# Substitutions in a minibinder against a bacterial HTH-type transcriptional regulator

The target is a bacterial transcriptional regulator of the helix-turn-helix (HTH) type, or possibly one domain of it. Its binding site is mostly helical, mixing aliphatic and aromatic side chains with polar and charged ones, several of them lysines.

Target sequence: MEYIEAKNKFIQAWGTLGSSWGINKAMAQIHALLLISPNPLTTEEIMEELKISRGNANMNIRALIDWGIVEKEHRIGERKEFFSTGKDILELARQVSKERRKREIDPILKVLEQIQDVSGENEKLSKEFKNVTGDLRNFTQKVDGVIEKFSKSDKNWFYKLLMKL

Starting minibinder, 66 residues: SDEEIEALLDLVVEELRRGSPDQAEEVAERVDEAAGDDRERFLYFVGWLAWQMGNPELLRAVVERV

A model of the two together, with the target as the first chain:
């Protein structure tokens, strides 16, 4: 397979995977391009490679920096900014998990904590509501704990299991 | 031992790929039992992977053991 064909296939596949992880397609494609590039890229190089507007590129590069998976650097004597990503897959997984936790878990927990004290004229309704939402809160708190413990995990186990997937 | 851990990792991967509700409890129990000094890290890593790959039965089984 020719390099250009393989590169395009990788960028498309990574875009699809990133979408399933809560990363929009353009973010994932920019990340894929940076991941396989031997050198940091400028905004203009990203725009040209992916055929996207400057606004689209800037917005998604900013989002990737906010997720902590893309770094901006300024080179001495150059006006343009350069962008790169780390090649450490475990660190990528930690940053994605941290951001997914903020997007998926924290909002649910916030709501479940706000509604935990319920009252009303119908005691049967209020009791059932408290039981169900209380169970959901406890389960979600335990899931959150699992994700937190992973973010502090030893890399040996991660790489062993990754090699089997 | 290293061999037992490798066999257990194969079992975890198979459960993640198949998504078999019948086996999720057994896999989680074996992971919990195998860990020795690494029990909480191994169990938490399997739980995290179940969450990332969308395996709710394995995730639930792990969470019940933490």
């Amino acid at each position: 397979m020719e390099y250009i064909e393989a590169k395009n296939k990788f960028i498309q596949a990574w875009g699809t995977l990133g979408s399933s992880w809560g990363i929009n397609k353009a973010m994932a494609q920019i990340h894929a391009l940076l991941l396989i590039s031997p050198n940091p890229l400028t905004t203009e190089e990203i725009m040209e490679e992916l055929k996207i507007s400057r606004g689209n590129a800037n917005m998604n590069i900013r989002a990737l920096i906010d997720w902590g998976i893309v770094e901006k650097e300024h080179r001495i004597g150059e006006r343009k900014e350069f962008f790169s990503t780390g090649k450490d897959i475990l660190e990528l997984a930690r940053q994605v998990s941290k951001e997914r936790r903020k997007r998926e878990i924290d909002p649910i927990l916030k709501v479940l904590e706000q509604i935990q004290d319920v009252s009303g004229e119908n005691e049967k309704l209020s009791k059932e509501f408290k039981n169900v939402t209380g169970d959901l809160r406890n389960f979600t708190q335990k899931v959150d704990g699992v994700i937190e413990k992973f973010s502090k995990s030893d890399k040996n186990w991660f790489y062993k299991l990754l090699m089997k997937l | 031992s290293d061999e037992e851990i490798e066999a257990l990792l194969d079992l975890v991967v198979e459960e993640l790929r198949r998504g078999s509700p019948d086996q999720a409890e057994e896999v989680a129990e074996r992971v919990d039992e195998a860990a020795g000094d690494d029990r909480e890290r191994f169990l938490y890593f399997v739980g995290w992977l179940a969450w990332q790959m969308g395996n709710p039965e394995l995730l639930r089984a792990v969470v019940e053991r933490v």

The structures and binding effects described here may be plausible, but all are computed rather than measured. Each candidate is made from, and compared with, the parent sequence, meaning the best design up to that point. Substitutions are always in the binder, and target residues are labelled as such.

## V13A

Binder V13, in helix 1, only grazes target L165. Trimming it to alanine is computed to be unfavorable. No reliable bound structure emerges, and so faint a contact does little to explain the loss. The starting design remains the parent sequence.

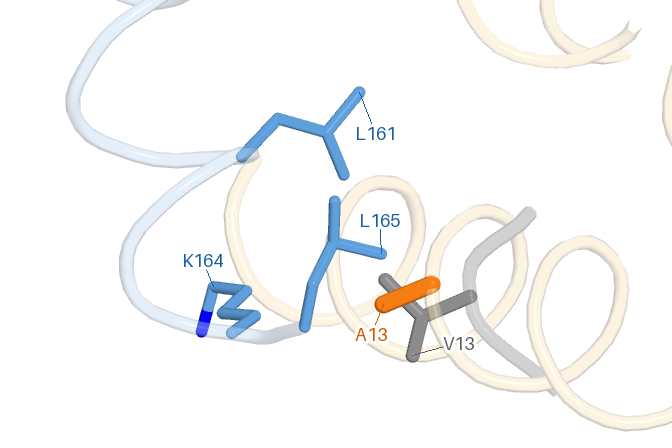
V13A near target L161, K164 and L165, with the old side chain in gray, the new one in orange and target residues in blue. The close-ups each come from a single predicted structure, whose polar contacts are dashed; some don't hold up in repeat predictions, and the text doesn't count them.

## V63E

In helix 4, binder V63 rests against target F139, K142 and V143. With glutamate here, computed binding goes down sharply, and the binder cannot be placed with confidence. Despite the nearby lysine, the patch is largely nonpolar, so the likely cost is stripping water from a charged group. Valine stays.

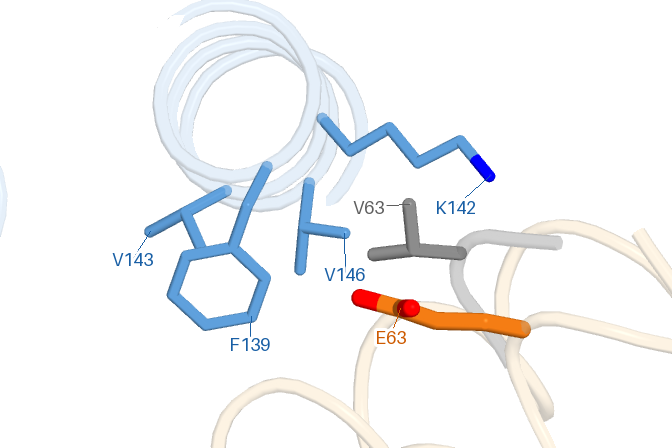
V63E beside target F139, K142, V143 and V146.

## L9E/R17G/D38E/V63Y

Binder L9 lies against target K164, D38 brushes target W157, and V63 covers target F139, K142 and V143. Binder R17 has no lasting contact. The set is predicted to be very harmful and is dropped. No dependable complex is available to inspect, but tyrosine may be too bulky at position 63, and glycine may loosen helix 1.

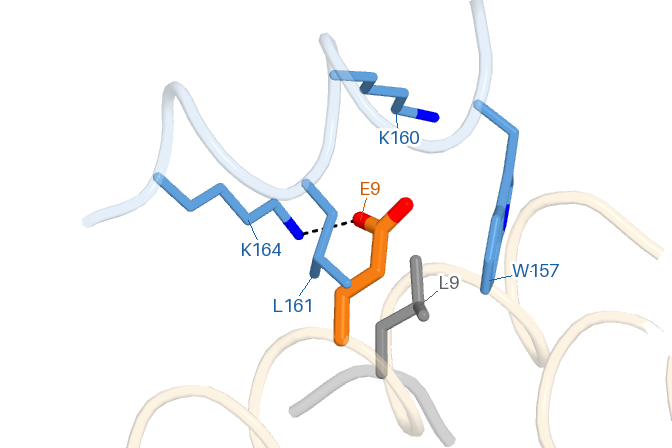
L9E with target W157, K160, L161 and K164.

## I5F/D10K/M53F/V63Y

Of these binder residues, only V63 steadily touches the target, at F139, K142 and V143. The candidate is expected to hurt binding badly and is discarded, with no convincing bound arrangement. Sharing V63Y with the previous candidate casts suspicion on the tyrosine, although neither tests it alone.

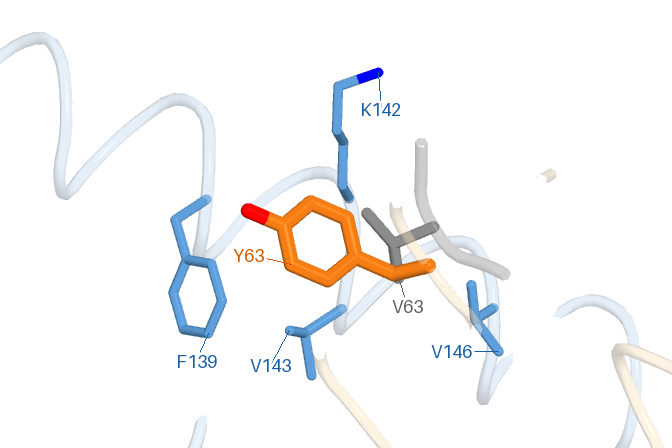
V63Y against target F139, K142, V143 and V146.

## F45L

Binder F45, in helix 3, meets a hydrophobic cluster formed by target W157, F158 and L161. Leucine in its place is predicted to boost binding, and this candidate becomes the parent sequence.

L45 keeps those partners and adds target S153. Nearby, binder V12 now reaches target L161, F42 reaches target W157, and W48 reaches target I147. A smaller side chain that is still hydrophobic probably lets the surrounding surfaces settle closer than the rigid ring allows.

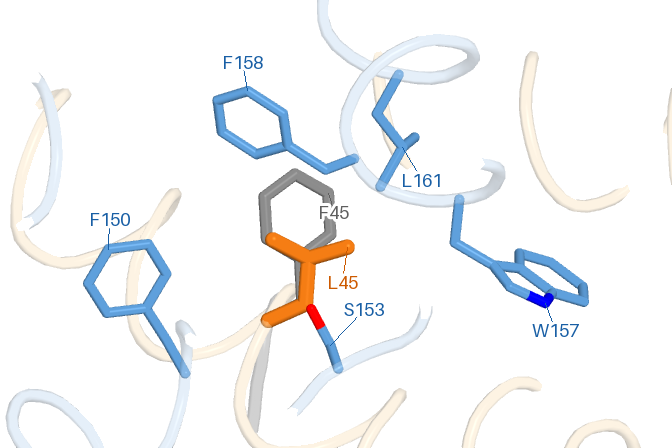
F45L among target S153, W157, F158 and L161.

## E6R/V13N/W48F/R60L

Binder E6 forms a salt bridge with target K164, V13 touches target K164 and L165, and R60 leans on target F139. Binder W48 sits among target A93, I147, F150 and F158 and hydrogen-bonds to target S97. Together the substitutions are computed to be strongly unfavorable, yield no trustworthy complex and are not kept. Phenylalanine cannot form tryptophan's hydrogen bond, and arginine would face a like charge, so either could contribute.

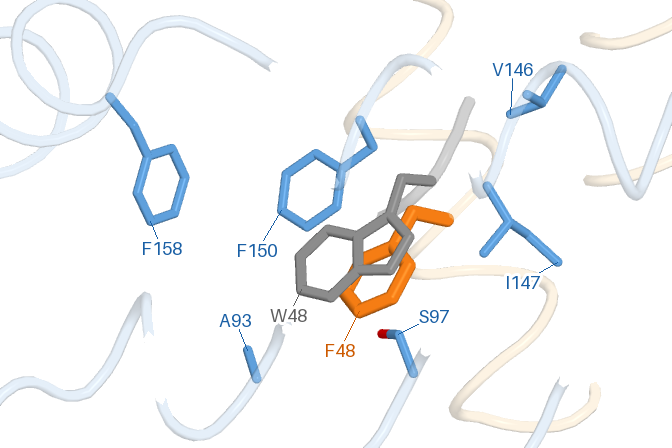
W48F with target A93, S97, I147, F150 and F158.

## R41L

Binder R41, in helix 3, lies against target S153. Leucine is predicted to be harmless but no better, so the parent sequence stands. L41 touches target K152 and S153, while binder V66 loses target V146, and the gain and loss may roughly cancel.

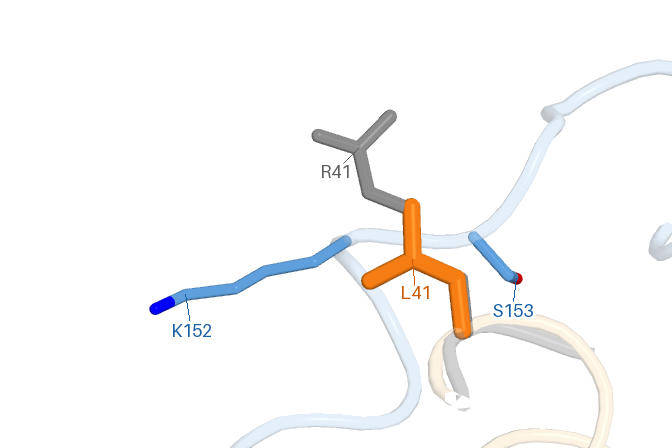
R41L next to target K152 and S153.

## F42K

The ring of binder F42 contacts target W157. A lysine here is predicted to diminish binding greatly, and phenylalanine is retained. The bound structure is uncertain, but a flexible, charged chain is probably a poor replacement for a broad nonpolar face against tryptophan.

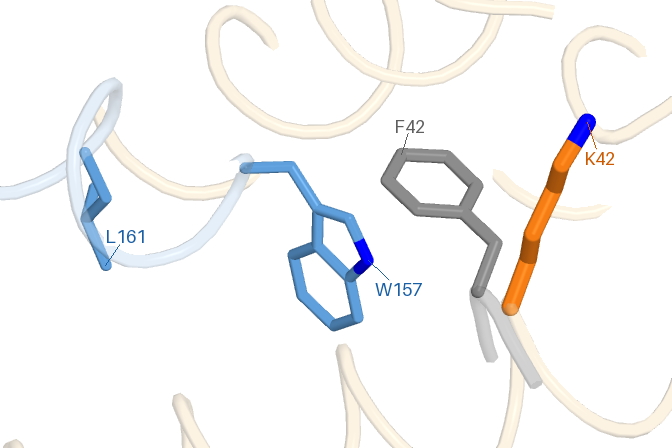
F42K near target W157 and L161.

## L9T/D10W/V12I/Y44G

Binder L9 touches target W157, K160, L161 and K164, while D10 pairs with the charge of target K164. Binder V12 meets target L161, and Y44 spans target V146 and K149. Computed binding goes down steeply, with no credible placement, and the set is dropped. Plausible causes include the lost salt bridge and the glycine, which removes a large contact surface and tends to destabilize helices.

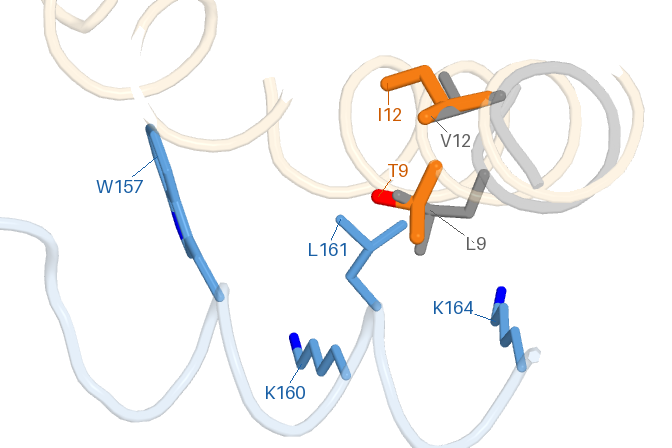
L9T and V12I with target W157, K160, L161 and K164.

## V12E/Y44F

Binder V12 contacts target L161, and Y44 lies across target V146 and K149. This pair is expected to hurt considerably and is not carried forward. With no reliable complex, the chemical suspect is a glutamate pressed against leucine, though loss of the tyrosine hydroxyl may also matter.

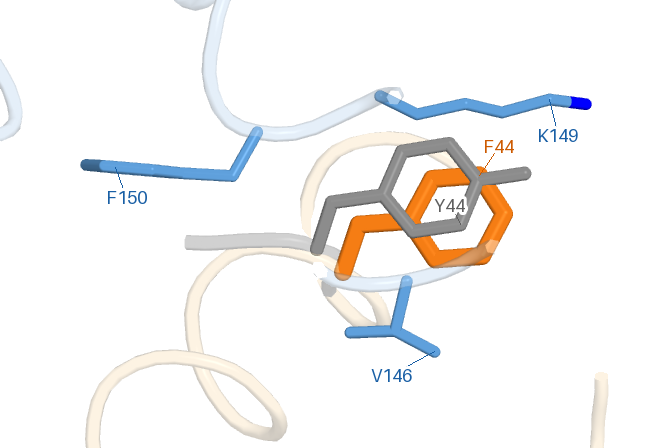
Y44F beside target V146, K149 and F150.

## L49A/Q52M

In helix 3, binder L49 touches target L161, and Q52 hydrogen-bonds to target R100. The pair is computed to be favorable, and both substitutions enter the parent sequence.

M52 nestles against target W21, V96 and R100, with a backbone hydrogen bond to that arginine, while A49 hardly reaches target L161. Binder W48 trades target I147 for W21, and other contacts shift, including the loss of binder V12's hold on target L161. Methionine's flexible, nonpolar chain seems to suit this patch, but the room left by alanine could also contribute.

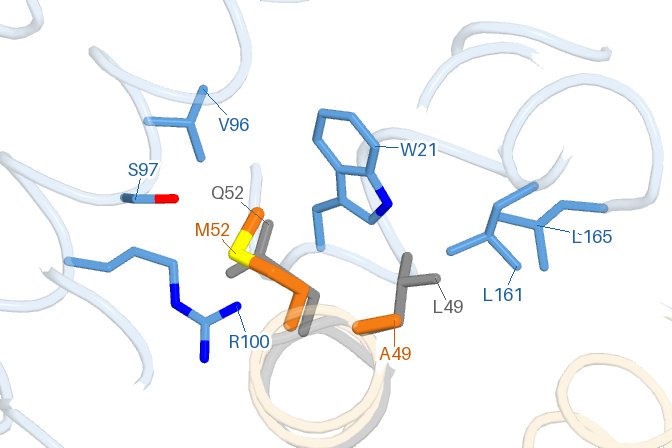
Q52M and L49A with target W21, V96, R100 and L161.

## E26R

Binder E26, in helix 2, has no persistent contact with the target. Reversing its charge leaves computed binding essentially unchanged, and glutamate stays. Arginine finds no partner either, presumably because the position lies away from the interface.

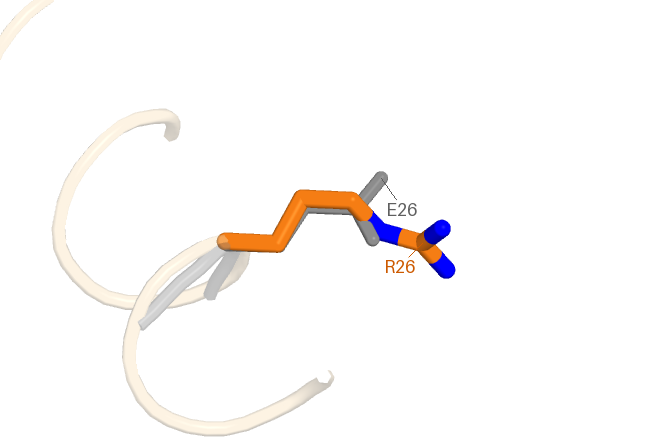
E26R, with no target residue near enough to be drawn.

## D2E/V13A/L43F/M53F

Binder V13 touches target K164 and L165, and M53 also touches target L165. Neither D2 nor L43 of the binder makes steady contact. The combination is predicted to be helpful and becomes the parent sequence.

F53 keeps target L165 and extends to target L17, S20 and W21. Binder A13 retains target K164, F43 skims target V146, and E2 remains unengaged. Binder L9 also gains target W157, while V12 and L16 gain target L161. The wider hydrophobic reach of F53 is an attractive explanation, though no candidate isolates it. V13A is computed to be unfavorable alone in the starting design, so its cost may be outweighed here or depend on its neighbors.

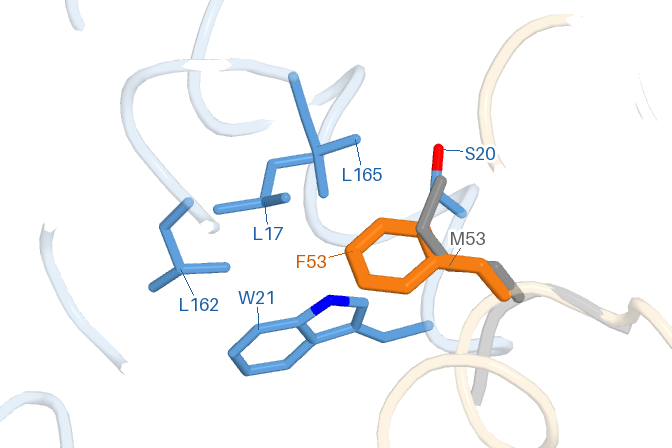
M53F among target L17, S20, W21, L162 and L165.

## L9F/V12D/F42A/M52F

Binder L9 contacts target W157, K160 and K164, V12 meets target L161, and F42 meets target W157. Binder M52 lies against target W21, V96 and R100. Replacing them is predicted to diminish binding severely, and the parent sequence stands. No well-defined complex results. Charge at position 12 and loss of the ring at 42 echo earlier setbacks, so little can be concluded about L9F or M52F.

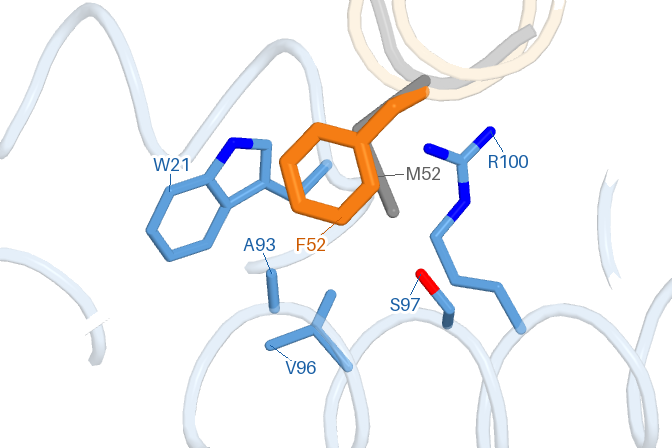
M52F with target W21, A93, V96, S97 and R100.

## L9Q/D38K

Binder L9 rests on target W157, K160 and K164, and D38 also touches target W157. This candidate is expected to hurt binding and is set aside.

Q9 keeps leucine's partners and hydrogen-bonds to the backbone of target W157, while K38 forms a salt bridge with target D154. However, binder L16 loses target L161, and R41 loses target W157. The new polar bonds probably fail to repay the cost of shedding water and loosening the packing.

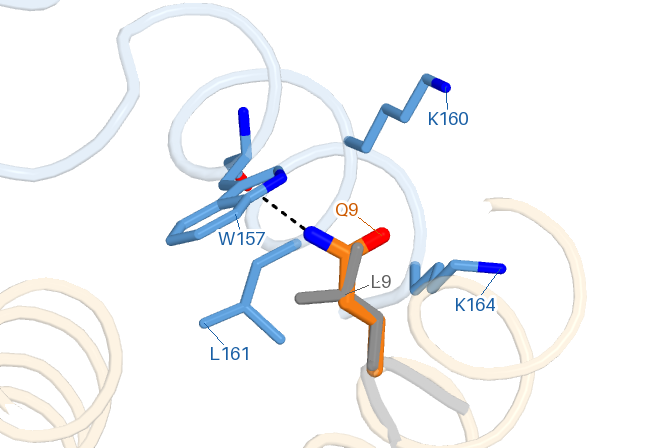
L9Q beside target W157, K160, L161 and K164.

## D10Q/F42Y

Binder D10 lies against target K164 and forms a salt bridge with it, while F42 contacts target W157. Computed binding goes down, so neither substitution is kept.

Q10 and Y42 touch the same partners, but the salt bridge is gone. Some peripheral contacts appear while others vanish, including binder L16 with target L161. The missing charge is a likely cause, although the added hydroxyl may share responsibility.

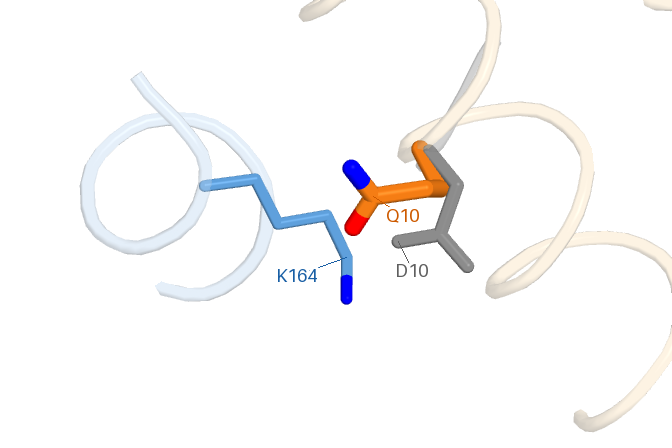
D10Q next to target K164.

## L9V/L16F

Binder L9 touches target W157, K160 and K164, and L16 touches target L161 and L165. The pair is computed to be about neutral, leaving the parent sequence unchanged.

V9 exchanges target K160 for L161, while F16 keeps only target L165. Among other shifts, binder F53 gains target L162, and E6 loses its salt bridge to target K164. Both positions stay hydrophobic, which may let the contacts rearrange at little net cost.

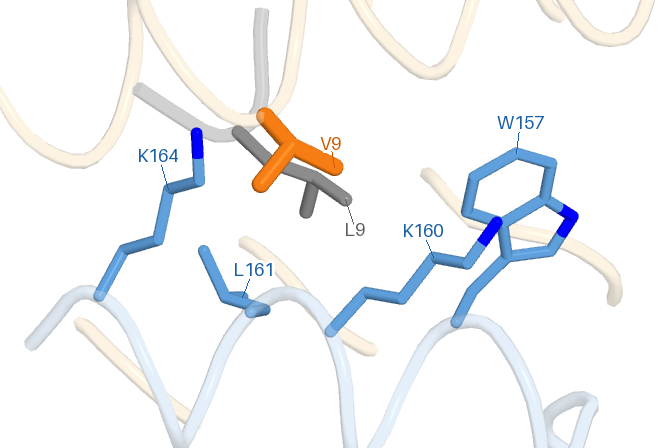
L9V with target W157, K160, L161 and K164.

## D2E/V13A/L43F/F45L/L49A/Q52M/M53F: the resulting design

The best design overall combines F45L, L49A/Q52M and D2E/V13A/L43F/M53F. Together they are predicted to boost binding greatly over the start, and the interface is modelled with confidence.

Final sequence: SEEEIEALLDLVAEELRRGSPDQAEEVAERVDEAAGDDRERFFYLVGWAAWMFGNPELLRAVVERV

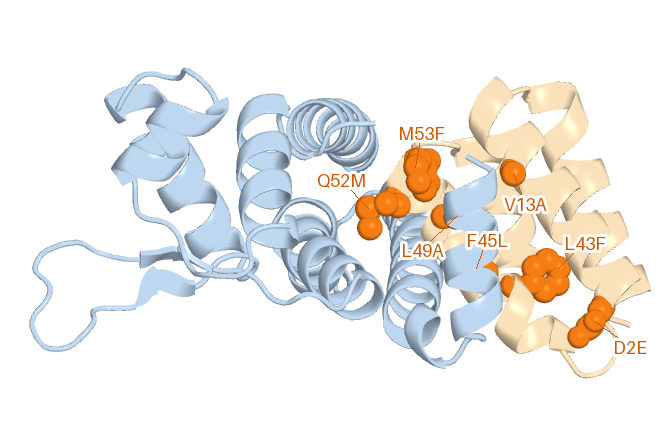
The whole final complex, with the target in pale blue, the binder in pale orange and side chains that differ from the start as orange spheres.

## What this target wants from a binder

The predictions favor a hydrophobic face on binder helix 3. F42 and L45 meet the cluster around target W157, with leucine preferred to phenylalanine at 45. Binder Y44, W48 and W51 supply broad aromatic surfaces, and W48 also hydrogen-bonds to target S97. Methionine at 52 and phenylalanine at 53 extend this face toward target W21, though their support comes from combined substitutions.

On the flanks, the predictions favor a compact nonpolar residue at binder position 63, against target F139 and V143, and nonpolar residues at 9, 12 and 16, along the target's C-terminal stretch. Acidic residues at binder positions 6 and 10 complement target K160 and K164.

The clearest thing to avoid is charge at binder positions 42 and 63, and probably at 12. Combined substitutions also argue, less directly, against tyrosine at 63, removing the side chain at 44, or giving up W48 or D10. Extra polar bonds are not expected to help when they come at the expense of hydrophobic packing.